# Mutating a minibinder against a ricin B lectin domain

The target is a ricin B lectin domain-containing protein from Candolleomyces.

Target sequence: MALVVGKKIITNVQHFNRVADLEGSAVNAPIIGFKRHGQANQIFNFEPTENTQVKISIRVGNQDVYVASVDPSAGAPLRGVDGGVFSLYTVHQRPGEVFKISIESGGRDLFWTLENDAEKTRVTLQPENGGANQLWAPEAV

Starting binder sequence: NVLAIPESEATPSERAFVSSLRNFRRLQAILPDTEANRELLARKRGILREMLEEAERRRREAERRAQ

Predicted structure:
């Protein structure tokens, strides 16, 4: 079982001109798809916990914010929040050095999804769709 | 040639293009070979072309400023 651990830029496989990005490098901002520039708000730190789950953080100034979804449901956005709040995500390795990221809600898994490649499209939680828009490719930083 | 530039010497636009090209190849490898997917990949190749042209333009601008 290979783990996604440490600092990564993560690119959407279907929309490969977009990486996950904390909008405006701001606390409480949504995670969006944006053009790759490699600055801190595109560097996601995958911090392992138990049972293959991870906390995922981004550096904002002198603090780390964590990717969270307080009330995860289909269509819900992801946000970088402060105050020690976080969500636990499961990373699912797939053939081709790509992965999916899920959170459990109401007895089902919801996956990080980018619906299209329009600039600043929010990354949302969606049921598994079998598509490459739920696949992400890591780039070590 | 953008593909020949070491990452440490690449501009942000060049790094973005190389990253996108790598991920296009991954997408190509993952998708079943259907007519719909061939059309999708053709559109995505257009996106890569635009990104390459931008990277080349930015390189020329950087070279002019260094003169």
């Amino acid at each position: 079982m290979a783990l996604v651990v440490g600092k990564k830029i993560i690119t959407n496989v279907q929309h490969f001109n977009r990486v996950a990005d904390l909008e405006g490098s701001a606390v409480n901002a949504p995670i969006i798809g944006f053009k790759r520039h490699g600055q801190a708000n595109q560097i996601f730190n995958f911090e392992p916990t138990e049972n293959t789950q991870v906390k995922i953080s981004i550096r904002v100034g002198n603090q780390d914010v964590y990717v969270a979804s307080v009330d995860p449901s289909a269509g819900a956005p992801l946000r970088g929040v402060d105050g020690g709040v976080f969500s636990l995500y499961t990373v699912h390795q797939r053939p081709g050095e790509v992965f999916k990221i899920s959170i459990e809600s109401g007895g089902r898994d919801l996956f990080w999804t980018l619906e299209n490649d329009a600039e600043k499209t929010r990354v949302t939680l969606q049921p598994e769709n079998g598509g490459a828009n739920q696949l992400w490719a890591p780039e070590a930083v | 040639n953008v593909l020949a530039i070491p990452e440490s010497e690449a501009t942000p636009s060049e790094r973005a293009f190389v990253s996108s090209l790598r991920n296009f190849r991954r997408l190509q490898a993952i998708l079943p070979d259907t007519e719909a997917n061939r059309e999708l990949l053709a559109r995505k190749r257009g996106i890569l072309r635009e990104m390459l042209e931008e990277a080349e333009r930015r390189r020329r601008e950087a070279e002019r400023r260094a003169q």

All structures and outcomes here come from computational predictions assessed at the interface, not from measurements.

## Round 1: R58E

The binder's Arg58, in helix 2, has no stable contact with the target. What does reversing its charge do?

Result: Predicted affinity increases, and R58E enters the running best. Glu58 makes no lasting contact either, but nearby Glu54 gains a salt bridge to target Lys35. Removing a positive charge may free Glu54 for this pairing.

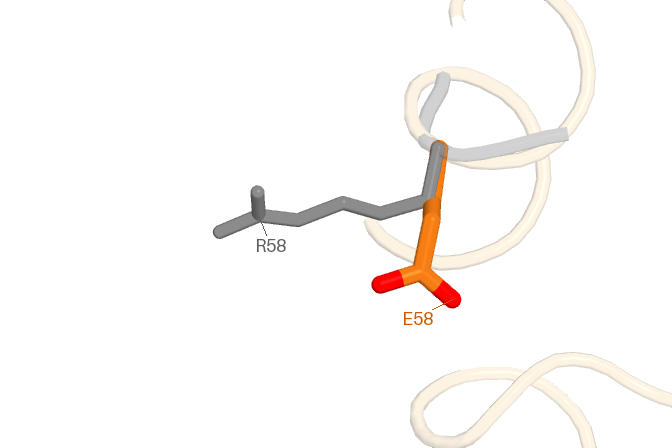
R58E, with no target residue close enough to draw; close-ups show old side chains in gray, new ones in orange and target residues in blue. Dashes in these pictures mark polar contacts in a single prediction; the description keeps to bonds found in a majority of the models.

## Round 2: L27M

Leu27, in binder helix 1, rests against target Val13, Gln14 and Phe16. How does methionine compare?

Result: The variant is predicted to bind worse, so Leu27 stays. No reliable bound arrangement emerges, but a flexible, unbranched chain may fill this spot less snugly.

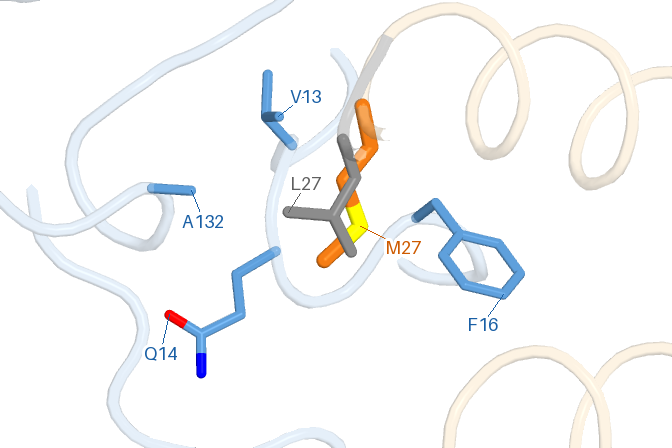
L27M beside target Val13, Gln14, Phe16 and Ala132.

## Round 3: E54A

Binder Glu54 forms a salt bridge with target Lys35. What happens with alanine there?

Result: E54A is expected to give a weaker binder and is dropped. Ala54 has no steady partner, suggesting that the charge pair contributes.

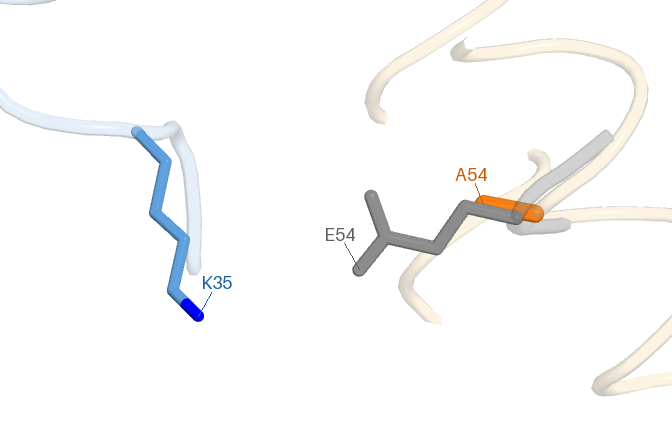
E54A near target Lys35.

## Round 4: L27I

Can isoleucine take over binder Leu27's contacts with target Val13, Gln14 and Phe16?

Result: Predicted affinity decreases sharply, and leucine is kept. The binder's placement becomes uncertain. Isoleucine is just as hydrophobic but branches nearer the backbone, so, as with methionine, shape probably matters.

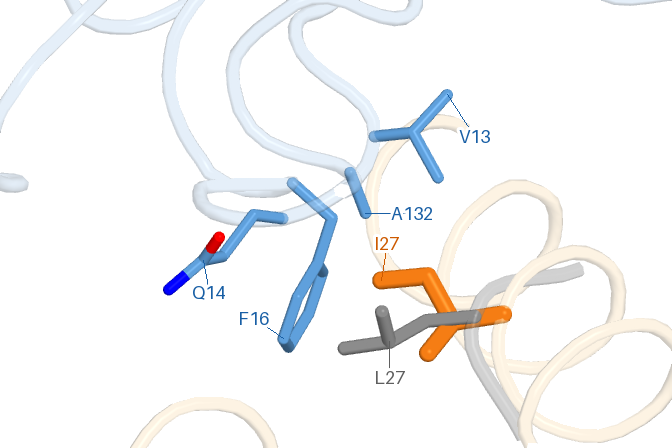
L27I beside target Val13, Gln14, Phe16 and Ala132.

## Round 5: S20G

Ser20, in binder helix 1, lies against target Phe16 and hydrogen-bonds to its backbone. What follows from removing the side chain?

Result: The design is predicted to bind far better, and S20G joins the running best. Gly20 only grazes Phe16. Binder Arg15 and Ala16 now lean on target Arg36, while binder Asn23 loses target Thr11, and binder Arg26 loses target Glu97 and Ala137. The extra room may let the helix settle more comfortably around Phe16.

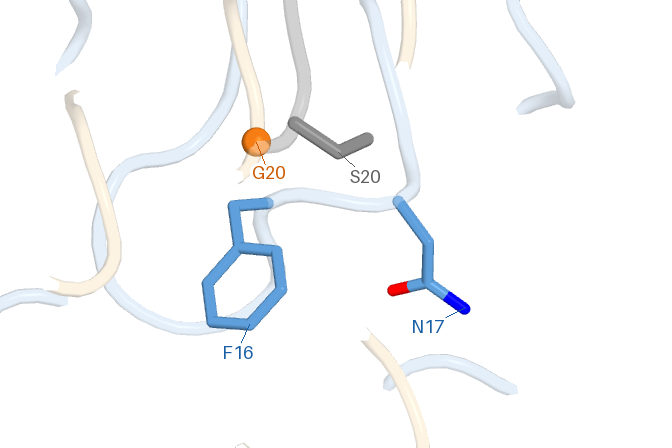
S20G next to target Phe16 and Asn17.

## Round 6: G20Q

Binder Gly20 just brushes target Phe16. How does glutamine fare in its place?

Result: G20Q is far inferior by the score, and glycine remains. The model finds no convincing way to dock it. With glycine ahead of both serine and glutamine, space here appears tight.

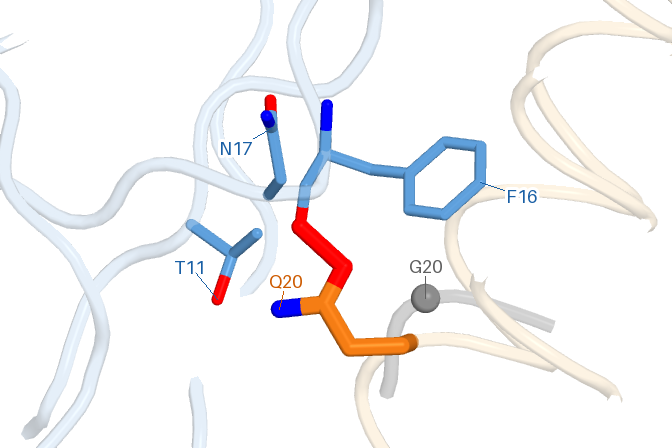
G20Q near target Thr11, Phe16 and Asn17.

## Round 7: K44R

Lys44, in binder helix 2, hydrogen-bonds to target His15 and the Gln14 backbone, and lies along Phe16. Is arginine interchangeable with it?

Result: The mutation is predicted to destabilize the complex greatly and is rejected. Arg44 keeps the Phe16 contact and gains a salt bridge to target Asp117, but loses both hydrogen bonds. Lysine's compact tip probably fits where a broad guanidinium cannot.

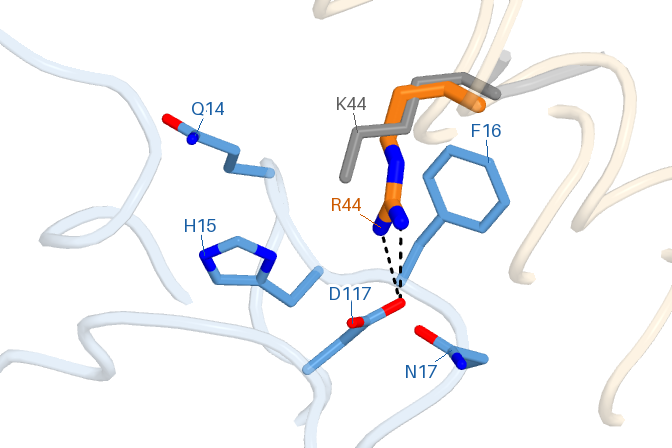
K44R among target Gln14, His15, Phe16, Asn17 and Asp117.

## Round 8: R15N

Arg15, in binder helix 1, presses against target Arg36, which is also positive. What does neutral asparagine change?

Result: The predicted affinity is about the same, so Arg15 stays. Asn15 scarcely reaches Arg36. Binder Ser13 gains a hydrogen bond to target Lys35, and binder Asn23 and Arg26 regain target Thr11 and Glu97, respectively, without a net benefit.

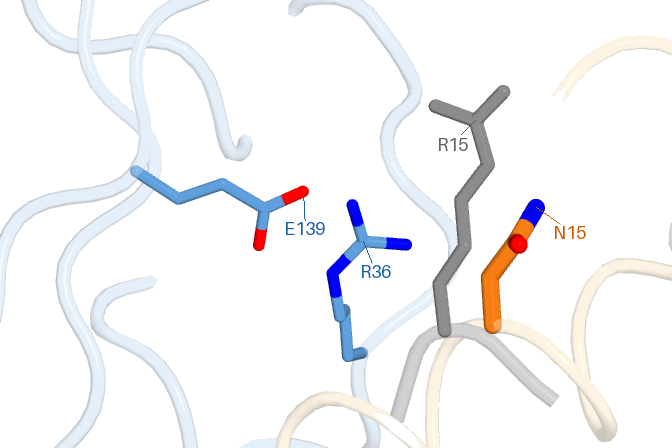
R15N near target Arg36 and Glu139.

## Round 9: K44V

What if valine replaces binder Lys44, which touches target Gln14, His15 and Phe16?

Result: This is expected to be a much weaker binder, and lysine is retained. Its position on the target is unresolved. Valine is short and has no side-chain hydrogen-bond donor, so this result also points to the value of lysine's bonds.

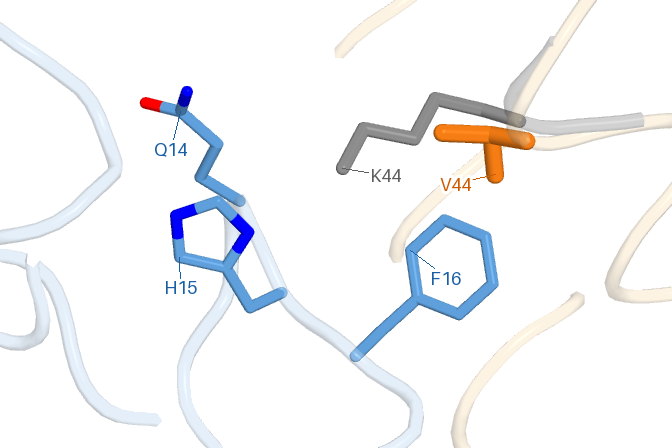
K44V, laid onto the earlier design's pose, with target Gln14, His15 and Phe16.

## Round 10: N23H

Asn23, in binder helix 1, sits against target Val13 and Phe16. How does histidine do there?

Result: N23H is predicted to bind far worse and is discarded. No dependable docking is found; the rigid ring may be too bulky for this space.

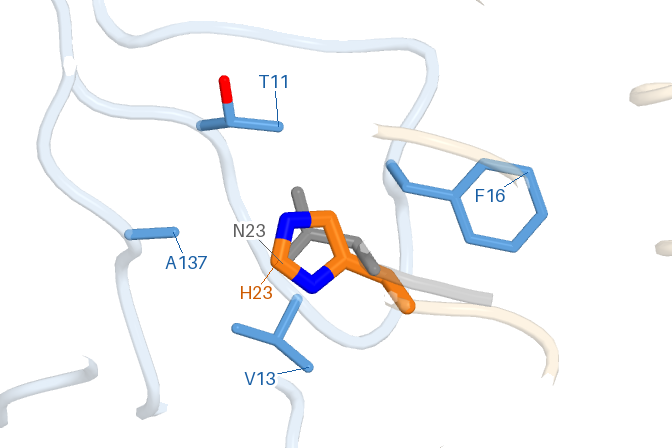
N23H near target Thr11, Val13, Phe16 and Ala137.

## Round 11: R15E

Binder Arg15 meets a like charge in target Arg36. What comes of giving it the opposite charge?

Result: The score hardly moves, and the running best stands. Glu15 forms a salt bridge with Arg36, and binder Ser13, Asn23 and Arg26 gain the same contacts as in round 8. However, binder Ala16 leaves target Arg36, and binder Arg26 leaves target Val98. These changes may offset one another.

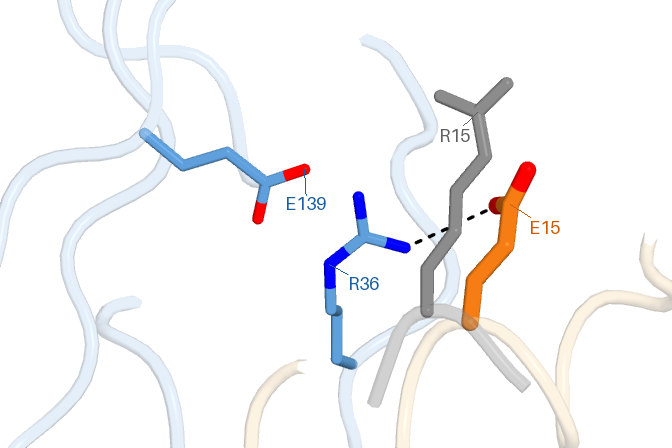
R15E near target Arg36 and Glu139.

## Round 12: E7N

Glu7, in a binder loop, lies near the similarly negative target Glu139. Does neutralizing it matter?

Result: Predicted affinity is essentially unchanged, and Glu7 is kept. Asn7 has no persistent contact, so the repulsion was probably costing little.

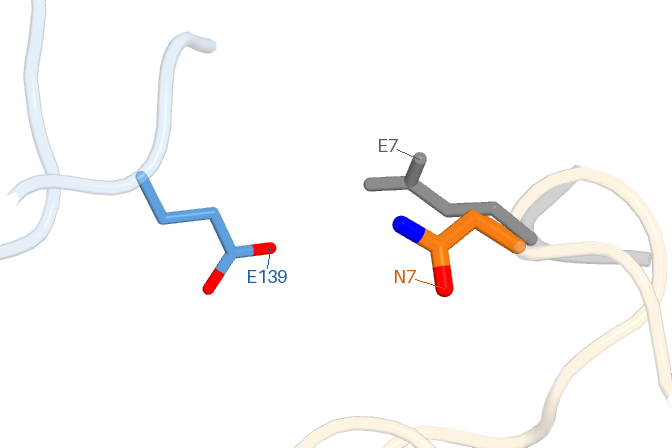
E7N near target Glu139.

## Round 13: R15L

How does hydrophobic leucine compare with binder Arg15 against target Arg36?

Result: The two are predicted to bind about equally well, so R15L is not adopted. Leu15 also rests on Arg36, and charge again seems unimportant here.

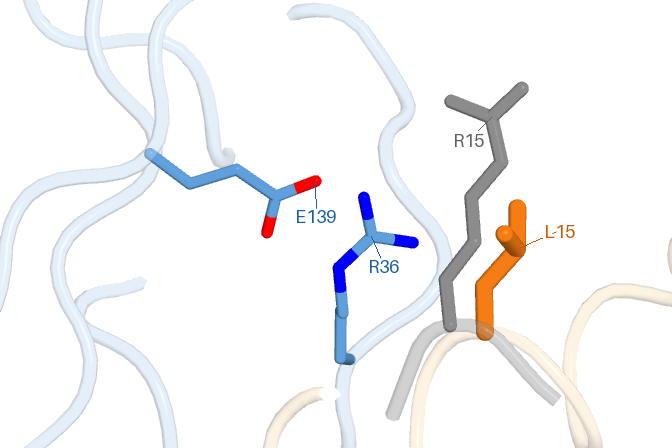
R15L near target Arg36 and Glu139.

## Round 14: R15Y

What happens when tyrosine replaces binder Arg15 beside target Arg36?

Result: Predicted affinity decreases steeply, and the mutation is set aside. Tyr15 contacts both Arg36 and target Glu139, while binder Ser19 loses its hydrogen bond to target Thr11. The stiff ring may displace the helix in a way the other side chains do not.

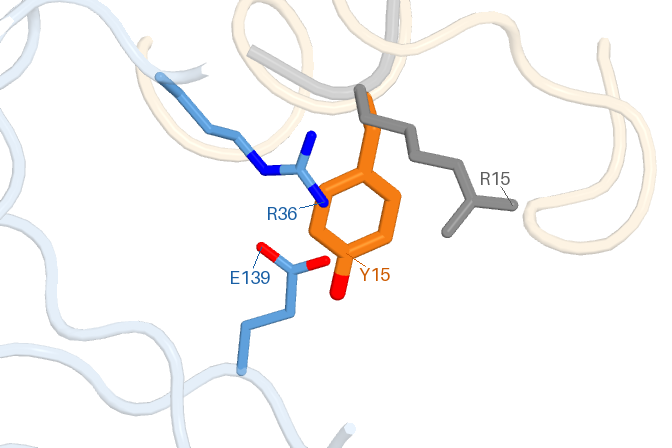
R15Y near target Arg36 and Glu139.

## Round 15: I30P

Ile30, in binder helix 1, lightly touches target Ala132 and Leu135. What is proline's effect?

Result: I30P is predicted to destabilize the complex severely, so isoleucine stays. Pro30 holds no target contact, and binder Lys44 loses its hydrogen bond to target His15. Proline lacks a backbone NH and may distort the helix, disturbing contacts farther away.

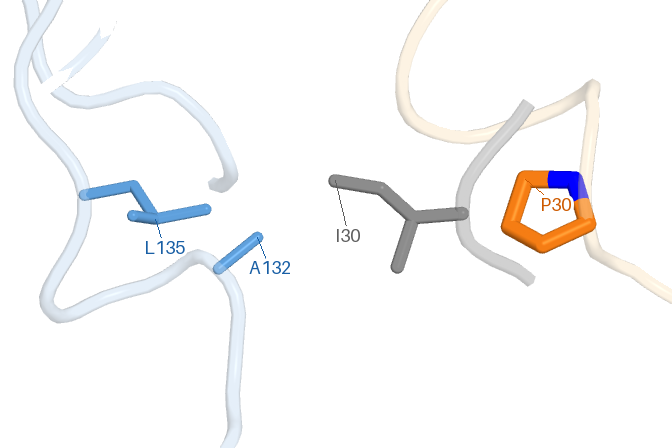
I30P near target Ala132 and Leu135.

## Round 16: N23T

Binder Asn23 contacts target Val13 and Phe16. How does threonine compare?

Result: N23T is superior by the score and is added to the running best. Thr23 keeps both contacts and adds target Thr11. Binder Arg26 gains a salt bridge and a backbone hydrogen bond with target Glu97, plus contact with Ala137, while binder Arg15 and Ala16 leave target Arg36. Compact threonine, with its methyl group, probably suits this largely nonpolar spot better than asparagine or histidine.

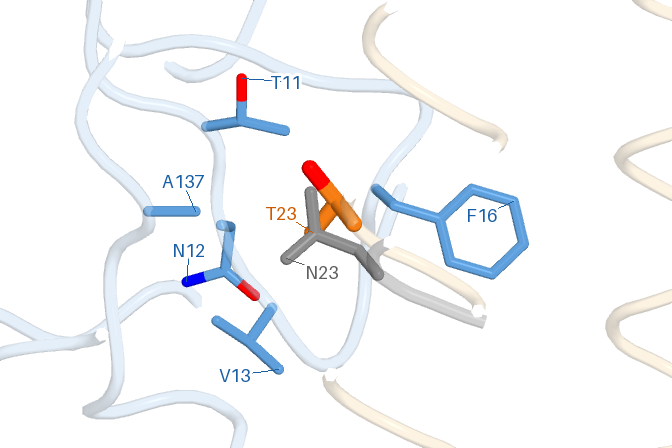
N23T among target Thr11, Asn12, Val13, Phe16 and Ala137.

## Round 17: M51N

Met51, in binder helix 2, lies across target Phe16 and Asn17. What does asparagine do instead?

Result: The variant is expected to be a far weaker binder and is not kept. Asn51 makes no stable contact, and binder Lys44 stops packing against target Gln14. A shorter, polar chain probably cannot cover Phe16 as methionine does.

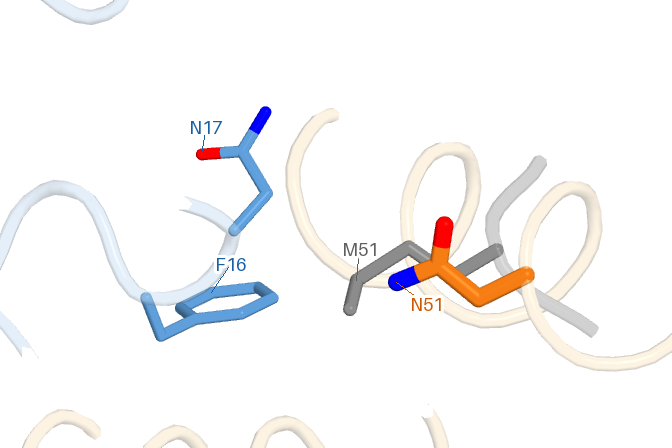
M51N beside target Phe16 and Asn17.

## Round 18: I47W

Ile47, one turn earlier in the binder helix, also touches target Phe16 and Asn17. How does tryptophan fare?

Result: I47W is predicted to bind much worse, leaving Ile47 in place. The modelled complex is too uncertain to assign contacts, though the large indole may crowd the site.

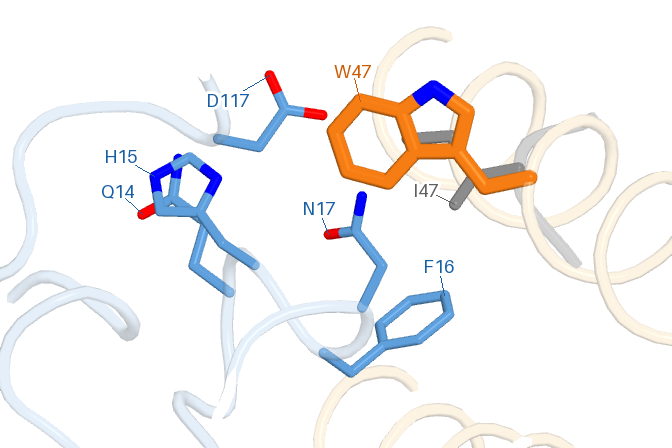
I47W near target Gln14, His15, Phe16, Asn17 and Asp117.

## Round 19: I30L

Binder Ile30 now rests on target Val98. Does a switch to leucine make a difference?

Result: They score about the same, and Ile30 is retained. Leu30 skims target Val13, Pro95 and Leu135. Unlike proline, either residue presumably preserves the helix.

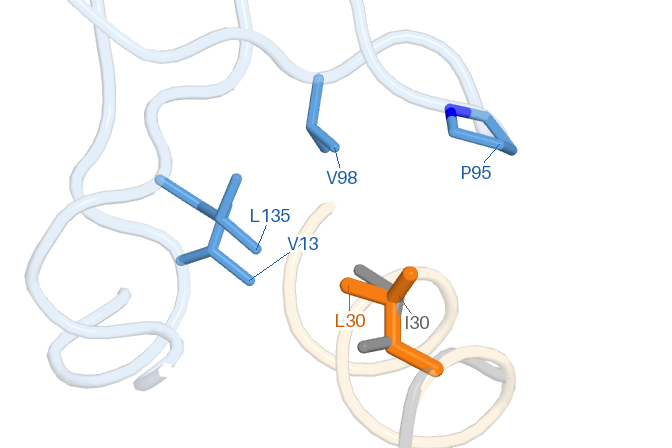
I30L near target Val13, Pro95, Val98 and Leu135.

## The final design: R58E + S20G + N23T

The best design overall comes from round 16. It is predicted to bind far better than the starting binder, with a confidently modelled interface.

Final binder sequence: NVLAIPESEATPSERAFVSGLRTFRRLQAILPDTEANRELLARKRGILREMLEEAERERREAERRAQ

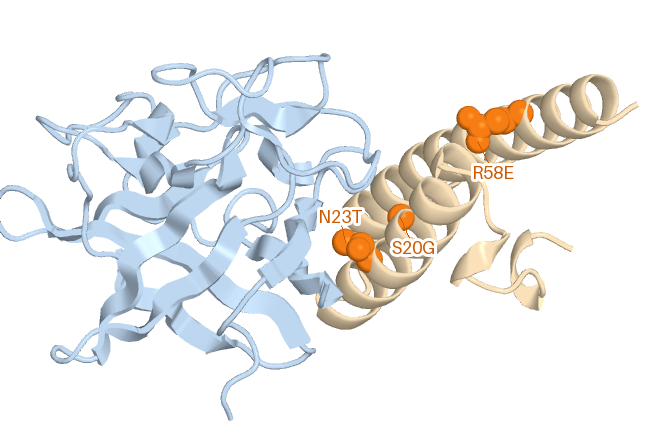
The final complex, with the target pale blue, the binder pale orange and side chains that differ from the start as orange spheres.

## What does this target want from a binder?

The predictions favor a close fit around the target's loop from Val13 to Asn17, above all Phe16. Binder Phe24, Leu27, Ile47, Leu48 and Met51 supply the hydrophobic cover, although Phe24 and Leu48 are never varied. Among the residues tried, the binder does best with leucine at 27, isoleucine at 47, methionine at 51, space-saving glycine at 20 and compact threonine at 23.

For polar contacts, the predictions favor binder Lys44 bonding to the target's Gln14 backbone, and binder Glu54 pairing with target Lys35, apparently helped by Glu58. Binder Arg26 and Ser19 also bond to target Glu97 and Thr11, respectively, but are not tested directly.

Charge at binder positions 7 and 15 makes little predicted difference. The mutations to avoid are those that add bulk at 20, 23 or 47, reshape Leu27 or Lys44, make 51 short and polar, remove the charge at 54, or put tyrosine at 15 or proline at 30.